# Mutations in an antibody Fv against DinB

The target was the damage-inducible protein DinB from Flavobacteriaceae.

Target sequence (residues cited without a prefix): METTDFFKDAFEYTYHFNQKLIQLFENEKEAIPEKSIQLLNHLINAQQIWNERILGEKPSIAVWEIRSLQTLKHSNQHNYNQSLSILKTIDLSRKIEYKNSTGSSFSNSVQEILFHIINHATYHRAQIATDLKTNGINPINTDYIFYKRK

Starting Fv (heavy chain H: and light chain L:, each numbered sequentially): VH: EVQLVESGGGLVQPGGSLRLSCAASGFILSHYAMNWVRQAPGKGLEWVGEISDDFDGGTTHYAESVKGRFTISRDDSKNSLYLQMNSLKTEDTAVYYCARRVLEKYEEGKKAYVLDPWGQGTTVTVSS VL: DIVMTQTPLSLSVTPGQPASISCKSSQSLVEKDGTTDLNWVLQKPGQSPQRLIYEASVLASGVPDRFSGSGSGTDFTLKISRVEAEDVGVYYCMQIYSLLTFGQGTKLEIK

Computed backbone of the complex, before any changes:
Amino acid sequence: METTDFFKDAFEYTYHFNQKLIQLFENEKEAIPEKSIQLLNHLINAQQIWNERILGEKPSIAVWEIRSLQTLKHSNQHNYNQSLSILKTIDLSRKIEYKNSTGSSFSNSVQEILFHIINHATYHRAQIATDLKTNGINPINTDYIFYKRK
Amino acid sequence: EVQLVESGGGLVQPGGSLRLSCAASGFILSHYAMNWVRQAPGKGLEWVGEISDDFDGGTTHYAESVKGRFTISRDDSKNSLYLQMNSLKTEDTAVYYCARRVLEKYEEGKKAYVLDPWGQGTTVTVSS
Amino acid sequence: DIVMTQTPLSLSVTPGQPASISCKSSQSLVEKDGTTDLNWVLQKPGQSPQRLIYEASVLASGVPDRFSGSGSGTDFTLKISRVEAEDVGVYYCMQIYSLLTFGQGTKLEIK
Repeated sequence: METTDFFKDAFEYTYHFNQKLIQLFENEKEAIPEKSIQLLNHLINAQQIWNERILGEKPSIAVWEIRSLQTLKHSNQHNYNQSLSILKTIDLSRKIEYKNSTGSSFSNSVQEILFHIINHATYHRAQIATDLKTNGINPINTDYIFYKRK
Repeated sequence: EVQLVESGGGLVQPGGSLRLSCAASGFILSHYAMNWVRQAPGKGLEWVGEISDDFDGGTTHYAESVKGRFTISRDDSKNSLYLQMNSLKTEDTAVYYCARRVLEKYEEGKKAYVLDPWGQGTTVTVSS
Repeated sequence: DIVMTQTPLSLSVTPGQPASISCKSSQSLVEKDGTTDLNWVLQKPGQSPQRLIYEASVLASGVPDRFSGSGSGTDFTLKISRVEAEDVGVYYCMQIYSLLTFGQGTKLEIK
């Protein structure tokens, strides 16, 4: 399997479960704990910011900004399309120089950043699952291997 | 209302140590990059250092004049920022401010970084 | 480090008259998206600094419209169209492009 095919599959997985969580939050409404709302916004905002950094753009949102569920649904779709476009058009070994939230400069390969997006989203989806369960809401199983089973 | 309140200033001898605190209210401190800025008596503002938000890993940077002597940290459970000052010199005498770095929207789709809010300051005097 | 240079360092103005403060940076403060990382900060006597202008020309919330900022790249200007007694203090330009650097400050006094 070529590396780009693996990343494409991983972004499809990430998109899928982000959308399922947005749908769950739409259904449960006010029952969703504040921490879970913050974390869902954060992981979707984070992908947007990392895509912007690869493209040499300044962040268009603050990473902890709270946006409506409708906005998050659109952003998740946009983020997915943008990450796939990056995967198709930019060499994975290319070093991206970017500025962090303090204006300090760092350098990472496109591959490192794309993996971080996937890994970071998975990390925070696990935190959301714990927070939902603690607050009496049945969490979605987001394990990758179960997503791949038929 | 968002607010920052510094504390921990005082009189200390050269070579001594002091820890400043900056308590945040109205926002989650670790969600933002935070700065320490100082002002010596009768002088202008001087940047001391910063700590990035948790998204960027809480990395720190320091002005050359304090590097190796000062350490910035935060405690999420207390929503507080700290400045540990070691090996203090008379030239470290100043009012110390903390300030939050914020991405401010000014038009649809346009944002820019500012420092807001600033704290009221705490005075450090380094004297024999 | 990016060096910020203000002129004048002191300014004495008759009430109701205009004031102008210049700030120069040692390198461009313009980001790839065209935004300019230049702020103006005011410190009134006995107070902590407060934000005044960002993006070189955008007034912070609550700042009167007699204040204006202009400039691009490396050369910036703060203007007060009609100075009032409450405008006394020290004005600092500040770059937020790469870490933070302040100009020396311009002390504004009323004649």

All structures and binding effects described here were computed rather than measured.

## Candidate 1: H:histidine 31 to phenylalanine, H:lysine 111 to tyrosine

These mutations left the Fv a far weaker predicted binder. Originally, H:His31 in CDR-H1 lay against Trp64, while H:Lys111 in CDR-H3 formed a salt bridge with Glu65 and a backbone hydrogen bond to Lys58. The variant could not be placed reliably, so its contacts offered no explanation.

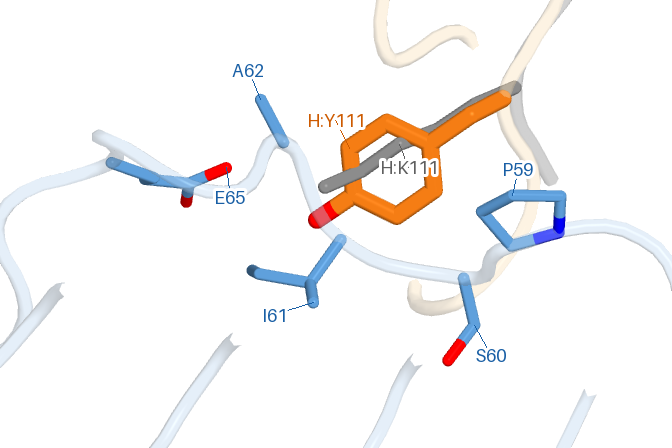
H:lysine 111 to tyrosine near Ser60, Ile61 and Glu65, with the old side chain gray, the new orange and target residues blue. Throughout, dashed lines are the polar contacts of just the one model drawn; the discussion ignores those that don't recur across predictions.

## Candidate 2: H:glutamate 50 to arginine, L:aspartate 37 to tyrosine, L:tyrosine 97 to isoleucine

With these mutations in place, modelled engagement was worse than for the running best. Framework residue H:Glu50 had hydrogen-bonded to Thr102. L:Asp37 in CDR-L1 had grazed Lys99, which L:Tyr97 in CDR-L3 bonded through its backbone. No dependable pose emerged, and no mutation could be singled out.

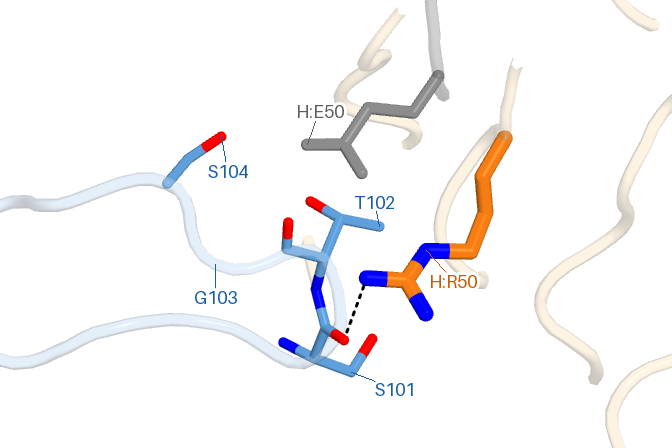
H:glutamate 50 to arginine beside Thr102 and Ser104.

## Candidate 3: H:valine 102 to leucine, H:leucine 103 to tyrosine, L:serine 98 to asparagine

Predicted binding came out stronger with this set, which became the running best. In CDR-H3, H:Tyr103 kept leucine's packing on Ile61 and Ala62, reached Lys58 and hydrogen-bonded to the Pro59 backbone. A ring tipped with a hydroxyl plausibly suited this loop's mix of nonpolar surface and exposed backbone, although the mutations were not separated. H:Leu102 made no lasting contact, and L:Asn98 in CDR-L3 only brushed the target.

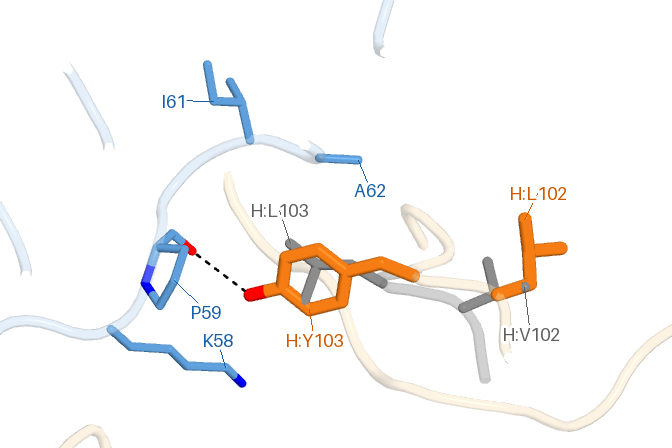
H:leucine 103 to tyrosine and H:valine 102 to leucine, with Lys58, Pro59, Ile61 and Ala62.

## Candidate 4: H:aspartate 56 to serine, L:tyrosine 97 to tryptophan

When this pair was tried, modelled binding dropped. In CDR-H2, serine retained a hydrogen bond to Ser101 but lost aspartate's bond to that residue's backbone and its salt bridge with Arg53. L:Trp97 preserved the backbone bond to Lys99, making the missing charge the likelier cause.

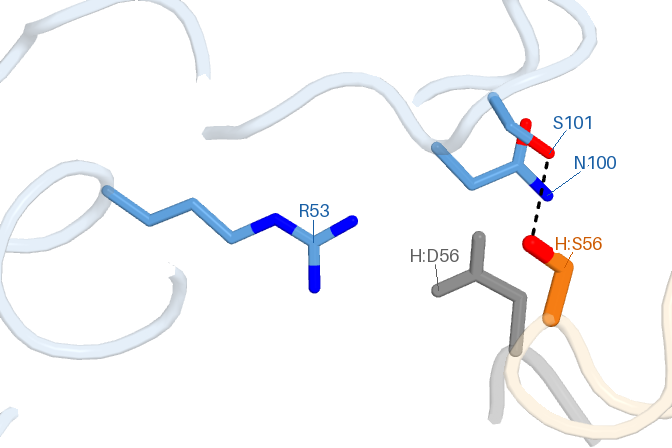
H:aspartate 56 to serine beside Arg53, Asn100 and Ser101.

## Candidate 5: H:aspartate 54 to glutamate

According to the model, this CDR-H2 mutation decreased binding. Aspartate had packed against Trp64 and hydrogen-bonded to it, whereas glutamate found no stable partner. Since the charge was unchanged, the extra methylene probably spoiled the fit.

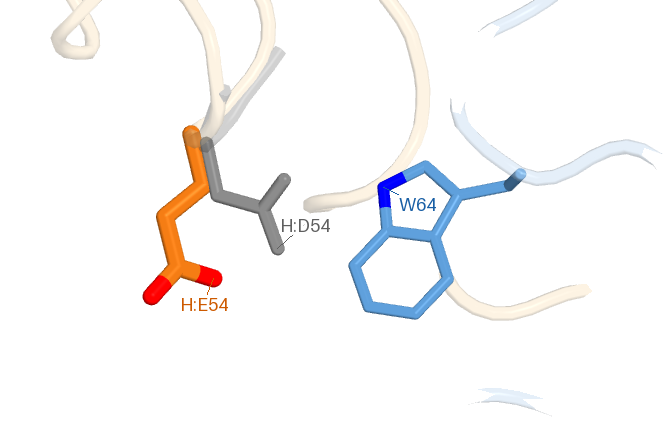
H:aspartate 54 to glutamate beside Trp64.

## Candidate 6: H:phenylalanine 55 to leucine, L:tyrosine 97 to tryptophan

These mutations left a weaker predicted binder. H:Phe55 in CDR-H2 had nestled against Val63 and the helical residues His42, Ala46, Ile49 and Trp50. Leucine no longer reached His42 or Ala46, suggesting that it underfilled this largely hydrophobic site. L:Trp97 again kept its backbone bond, but both candidates carrying it lost the bond from H:Glu50 to Thr102, so it may have contributed.

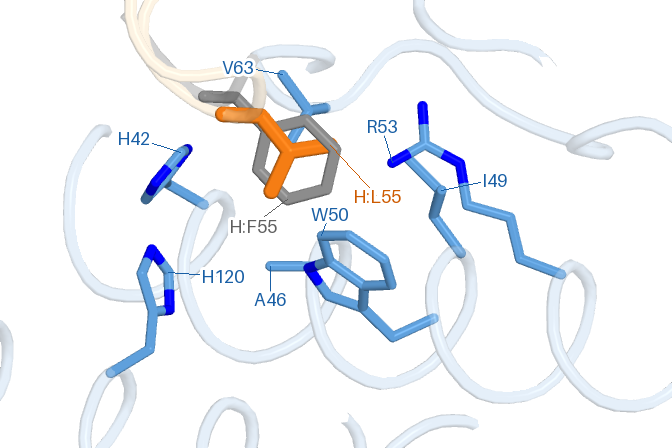
H:phenylalanine 55 to leucine among His42, Ala46, Ile49, Trp50 and Val63.

## Candidate 7: H:tyrosine 103 to alanine

With alanine in place, predicted engagement was far worse than for the running best. No trustworthy pose resulted, but a methyl group presumably could replace neither the ring's packing on Lys58, Ile61 and Ala62 nor the bond to Pro59.

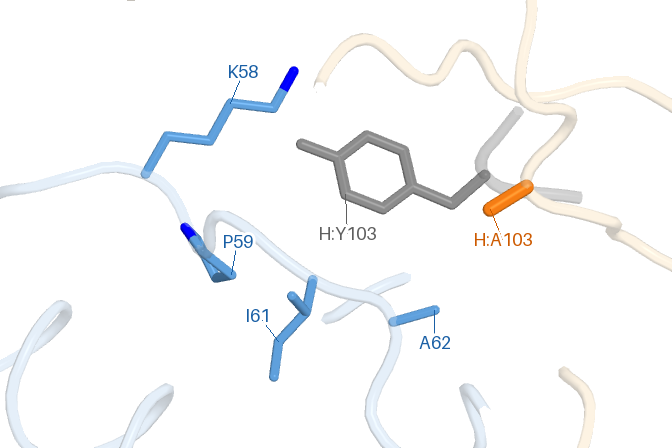
H:tyrosine 103 to alanine beside Lys58, Pro59, Ile61 and Ala62.

## Candidate 8: H:aspartate 53 to serine

With this CDR-H2 mutation, computed binding came out weaker. Aspartate had skimmed Val63 and Ser101, and serine skimmed only Ser101. Such faint contacts did not explain the loss.

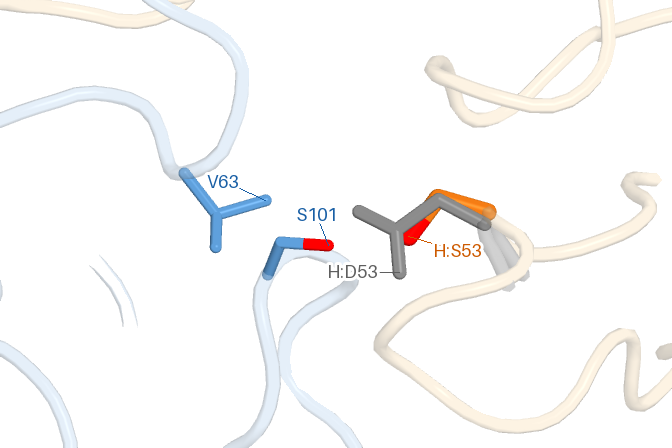
H:aspartate 53 to serine near Val63 and Ser101.

## Candidate 9: H:alanine 33 to tyrosine, H:aspartate 54 to asparagine

This pair was tried, and modelled binding fell sharply. H:Tyr33 in CDR-H1 pressed on Asn100 and Thr102, where alanine had hardly touched, while H:Asn54 kept the bond to Trp64 without the packing. H:Asp56 lost its hydrogen bonds to Ser101, so the added bulk may have disturbed an existing polar network.

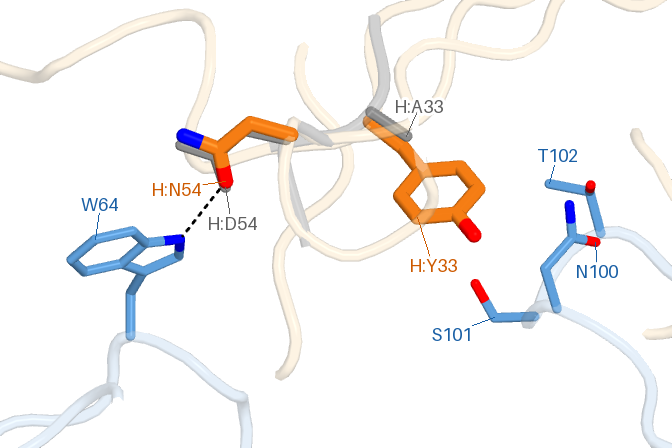
H:alanine 33 to tyrosine and H:aspartate 54 to asparagine, with Trp64, Asn100 and Thr102.

## Candidate 10: H:phenylalanine 55 to tyrosine, H:aspartate 56 to arginine, L:glutamate 31 to arginine

According to the model, these mutations greatly decreased binding, and the pose was uncertain. H:Asp56 had paired with Arg53, and L:Glu31 in CDR-L1 with Lys99, so the arginines probably faced like charges. H:Tyr55 may also have pushed a hydroxyl into the hydrophobic site.

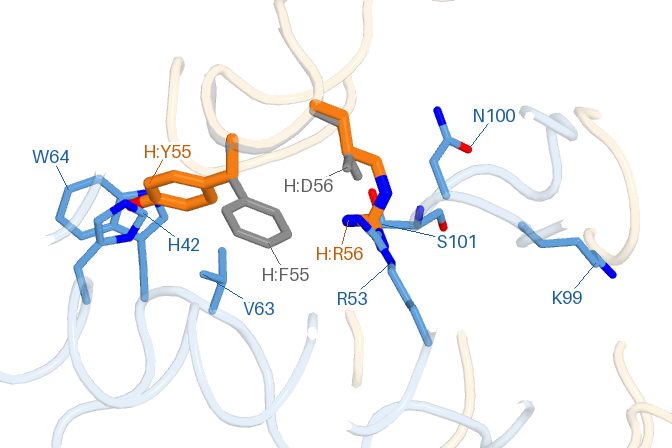
H:phenylalanine 55 to tyrosine and H:aspartate 56 to arginine, overlaid on the earlier pose near His42, Arg53 and Ser101.

## Candidate 11: H:lysine 111 to tyrosine

This mutation left a stronger predicted binder and was carried forward. Tyrosine kept the backbone bond to Lys58 and the packing on Ser60 and Ile61, and exchanged the Glu65 salt bridge for packing and a hydrogen bond. Its broader surface apparently compensated, even though H:Asp54 slipped off Trp64. Candidate 1's loss therefore probably reflected H:Phe31 or the earlier background.

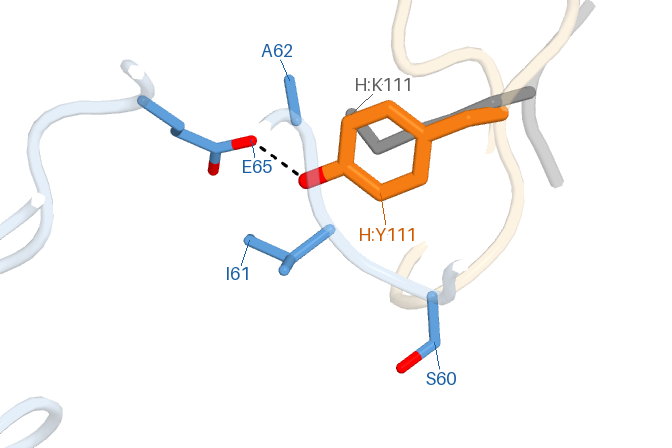
H:lysine 111 to tyrosine beside Ser60, Ile61 and Glu65.

## Candidate 12: H:tyrosine 103 to leucine, L:asparagine 98 to serine

With both reversions in place, modelled engagement was far worse than for the running best. H:Leu103 touched only Ala62, giving up Lys58, Pro59 and Ile61, and L:Asp33 lost its salt bridge with Lys58. L:Ser98, like the asparagine, stayed marginal. Together with candidate 7, this pointed to the tyrosine as the important residue.

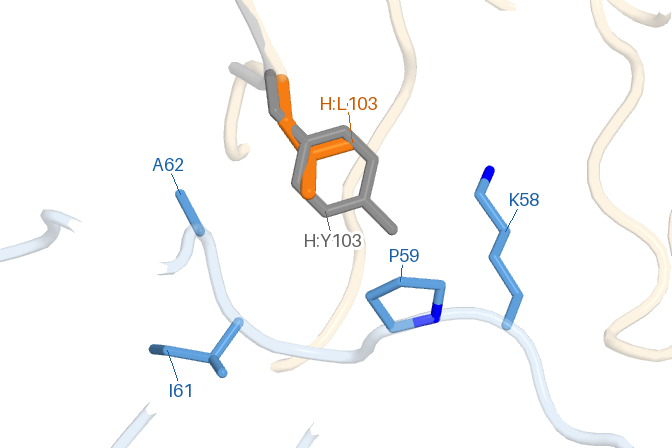
H:tyrosine 103 to leucine beside Lys58, Pro59, Ile61 and Ala62.

## Candidate 13: H:serine 52 to asparagine, H:aspartate 53 to asparagine

With these CDR-H2 mutations, predicted binding came out stronger, and both joined the running best. The old residues had made only glancing contacts. Both asparagines hydrogen-bonded to Ser101, and H:Asn52 also bonded to and packed against Thr102. Amides can both donate and accept hydrogen bonds, which probably suited this hydroxyl-rich loop.

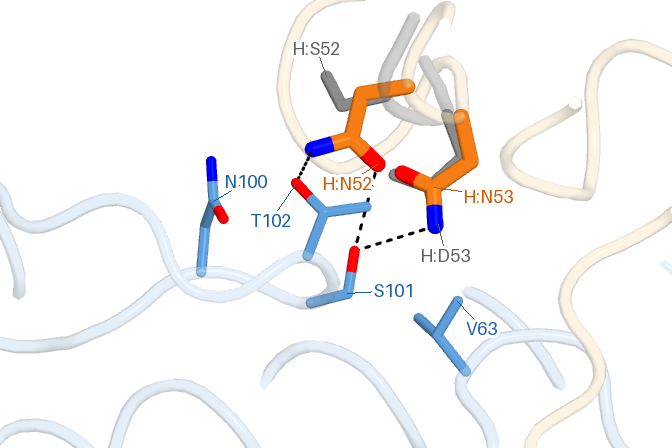
H:serine 52 to asparagine and H:aspartate 53 to asparagine beside Ser101 and Thr102.

## Candidate 14: H:arginine 101 to lysine

When lysine was tried at this CDR-H3 position, modelled binding dropped. It kept the bond to the Ser101 backbone but lost arginine's packing on Thr102, and H:Glu50 and H:Asn52 also stopped packing there. Despite new contacts elsewhere, the flat guanidinium group seemed to offer a fit that charge alone could not.

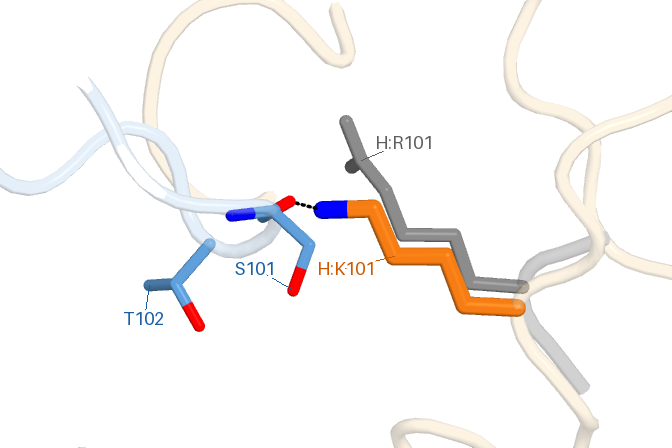
H:arginine 101 to lysine beside Ser101 and Thr102.

## Candidate 15: H:tyrosine 113 to arginine

According to the model, this CDR-H3 mutation decreased binding steeply. Tyrosine had rested on Ser101 and hydrogen-bonded to its backbone. The variant had no reliable pose, but a flexible cation was plausibly a poor substitute for the ring.

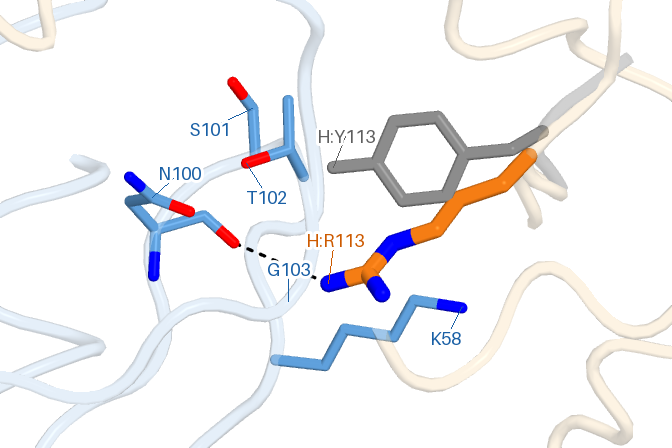
H:tyrosine 113 to arginine near Lys58, Ser101 and Thr102.

## Candidate 16: H:isoleucine 28 to tyrosine, H:asparagine 53 to serine, H:aspartate 56 to isoleucine

These mutations left a far weaker predicted binder whose placement was unresolved. H:Ile28 in CDR-H1 had merely grazed Gln38, whereas H:Asn53 and H:Asp56 had bonded to Ser101. Isoleucine's inability to pair with Arg53 offered a likely, though unisolated, cause.

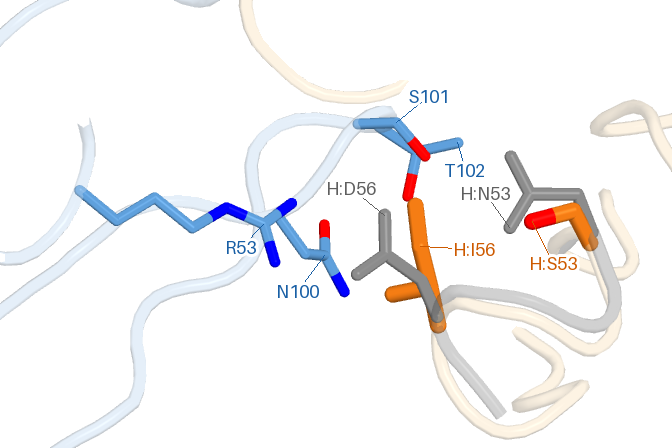
H:aspartate 56 to isoleucine and H:asparagine 53 to serine, overlaid on the earlier pose near Arg53 and Ser101.

## Candidate 17: L:lysine 32 to serine

With serine in place, the target was predicted to be engaged about as well as by the running best, which was retained. This CDR-L1 position traded a hydrogen bond to the Gly56 backbone for one to the Lys58 backbone, apparently an even exchange.

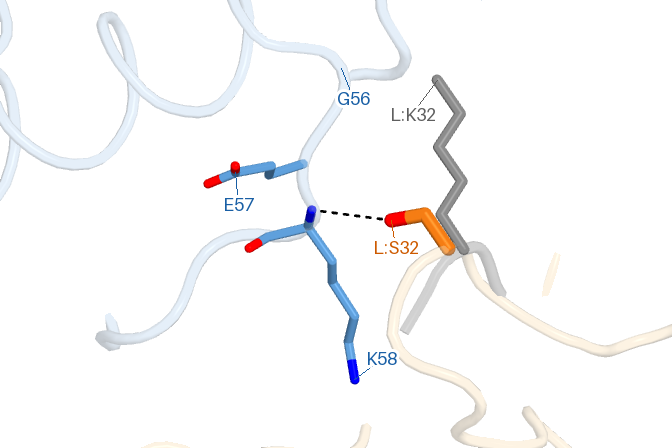
L:lysine 32 to serine beside Gly56 and Lys58.

## The overall best design

Candidate 13 was predicted to bind far better than the starting Fv. It carried H:Asn52, H:Asn53, H:Leu102, H:Tyr103, H:Tyr111 and L:Asn98.

Final sequence: VH: EVQLVESGGGLVQPGGSLRLSCAASGFILSHYAMNWVRQAPGKGLEWVGEINNDFDGGTTHYAESVKGRFTISRDDSKNSLYLQMNSLKTEDTAVYYCARRLYEKYEEGKYAYVLDPWGQGTTVTVSS VL: DIVMTQTPLSLSVTPGQPASISCKSSQSLVEKDGTTDLNWVLQKPGQSPQRLIYEASVLASGVPDRFSGSGSGTDFTLKISRVEAEDVGVYYCMQIYNLLTFGQGTKLEIK

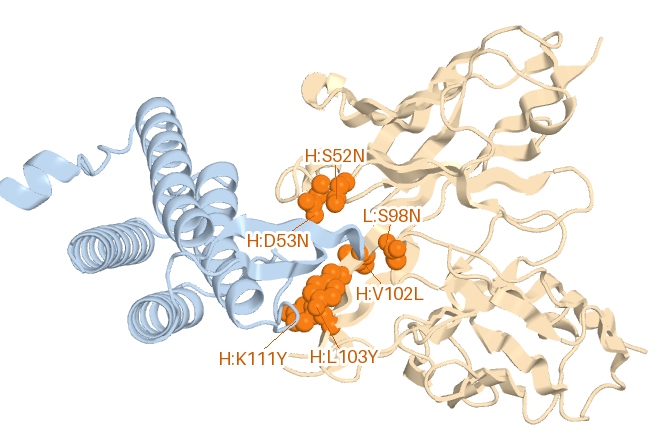
The final complex, with the target pale blue, the binder pale orange and mutated side chains as orange spheres.

## What DinB wanted from a binder

The predictions favored aromatic side chains at H:Phe55, against the hydrophobic helical patch, and at H:Tyr103 and H:Tyr111, which combined packing with hydrogen bonds along the loop from Lys58 to Glu65. Around Ser101 and Thr102, they favored a close polar network of H:Glu50, H:Asn52, H:Asn53, H:Asp56, H:Arg101 and H:Tyr113. Acidic residues met the target's cations: H:Asp56 at Arg53, L:Glu31 at Lys99 and L:Asp33 at Lys58.

They disfavored shrinking H:Tyr103, putting arginine in place of H:Tyr113, and even conservative swaps of H:Asp54 and H:Arg101. Replacing H:Phe55 or H:Asp56, reversing acidic charges and enlarging H:Ala33 also looked unfavorable, although that evidence came only from combined mutations.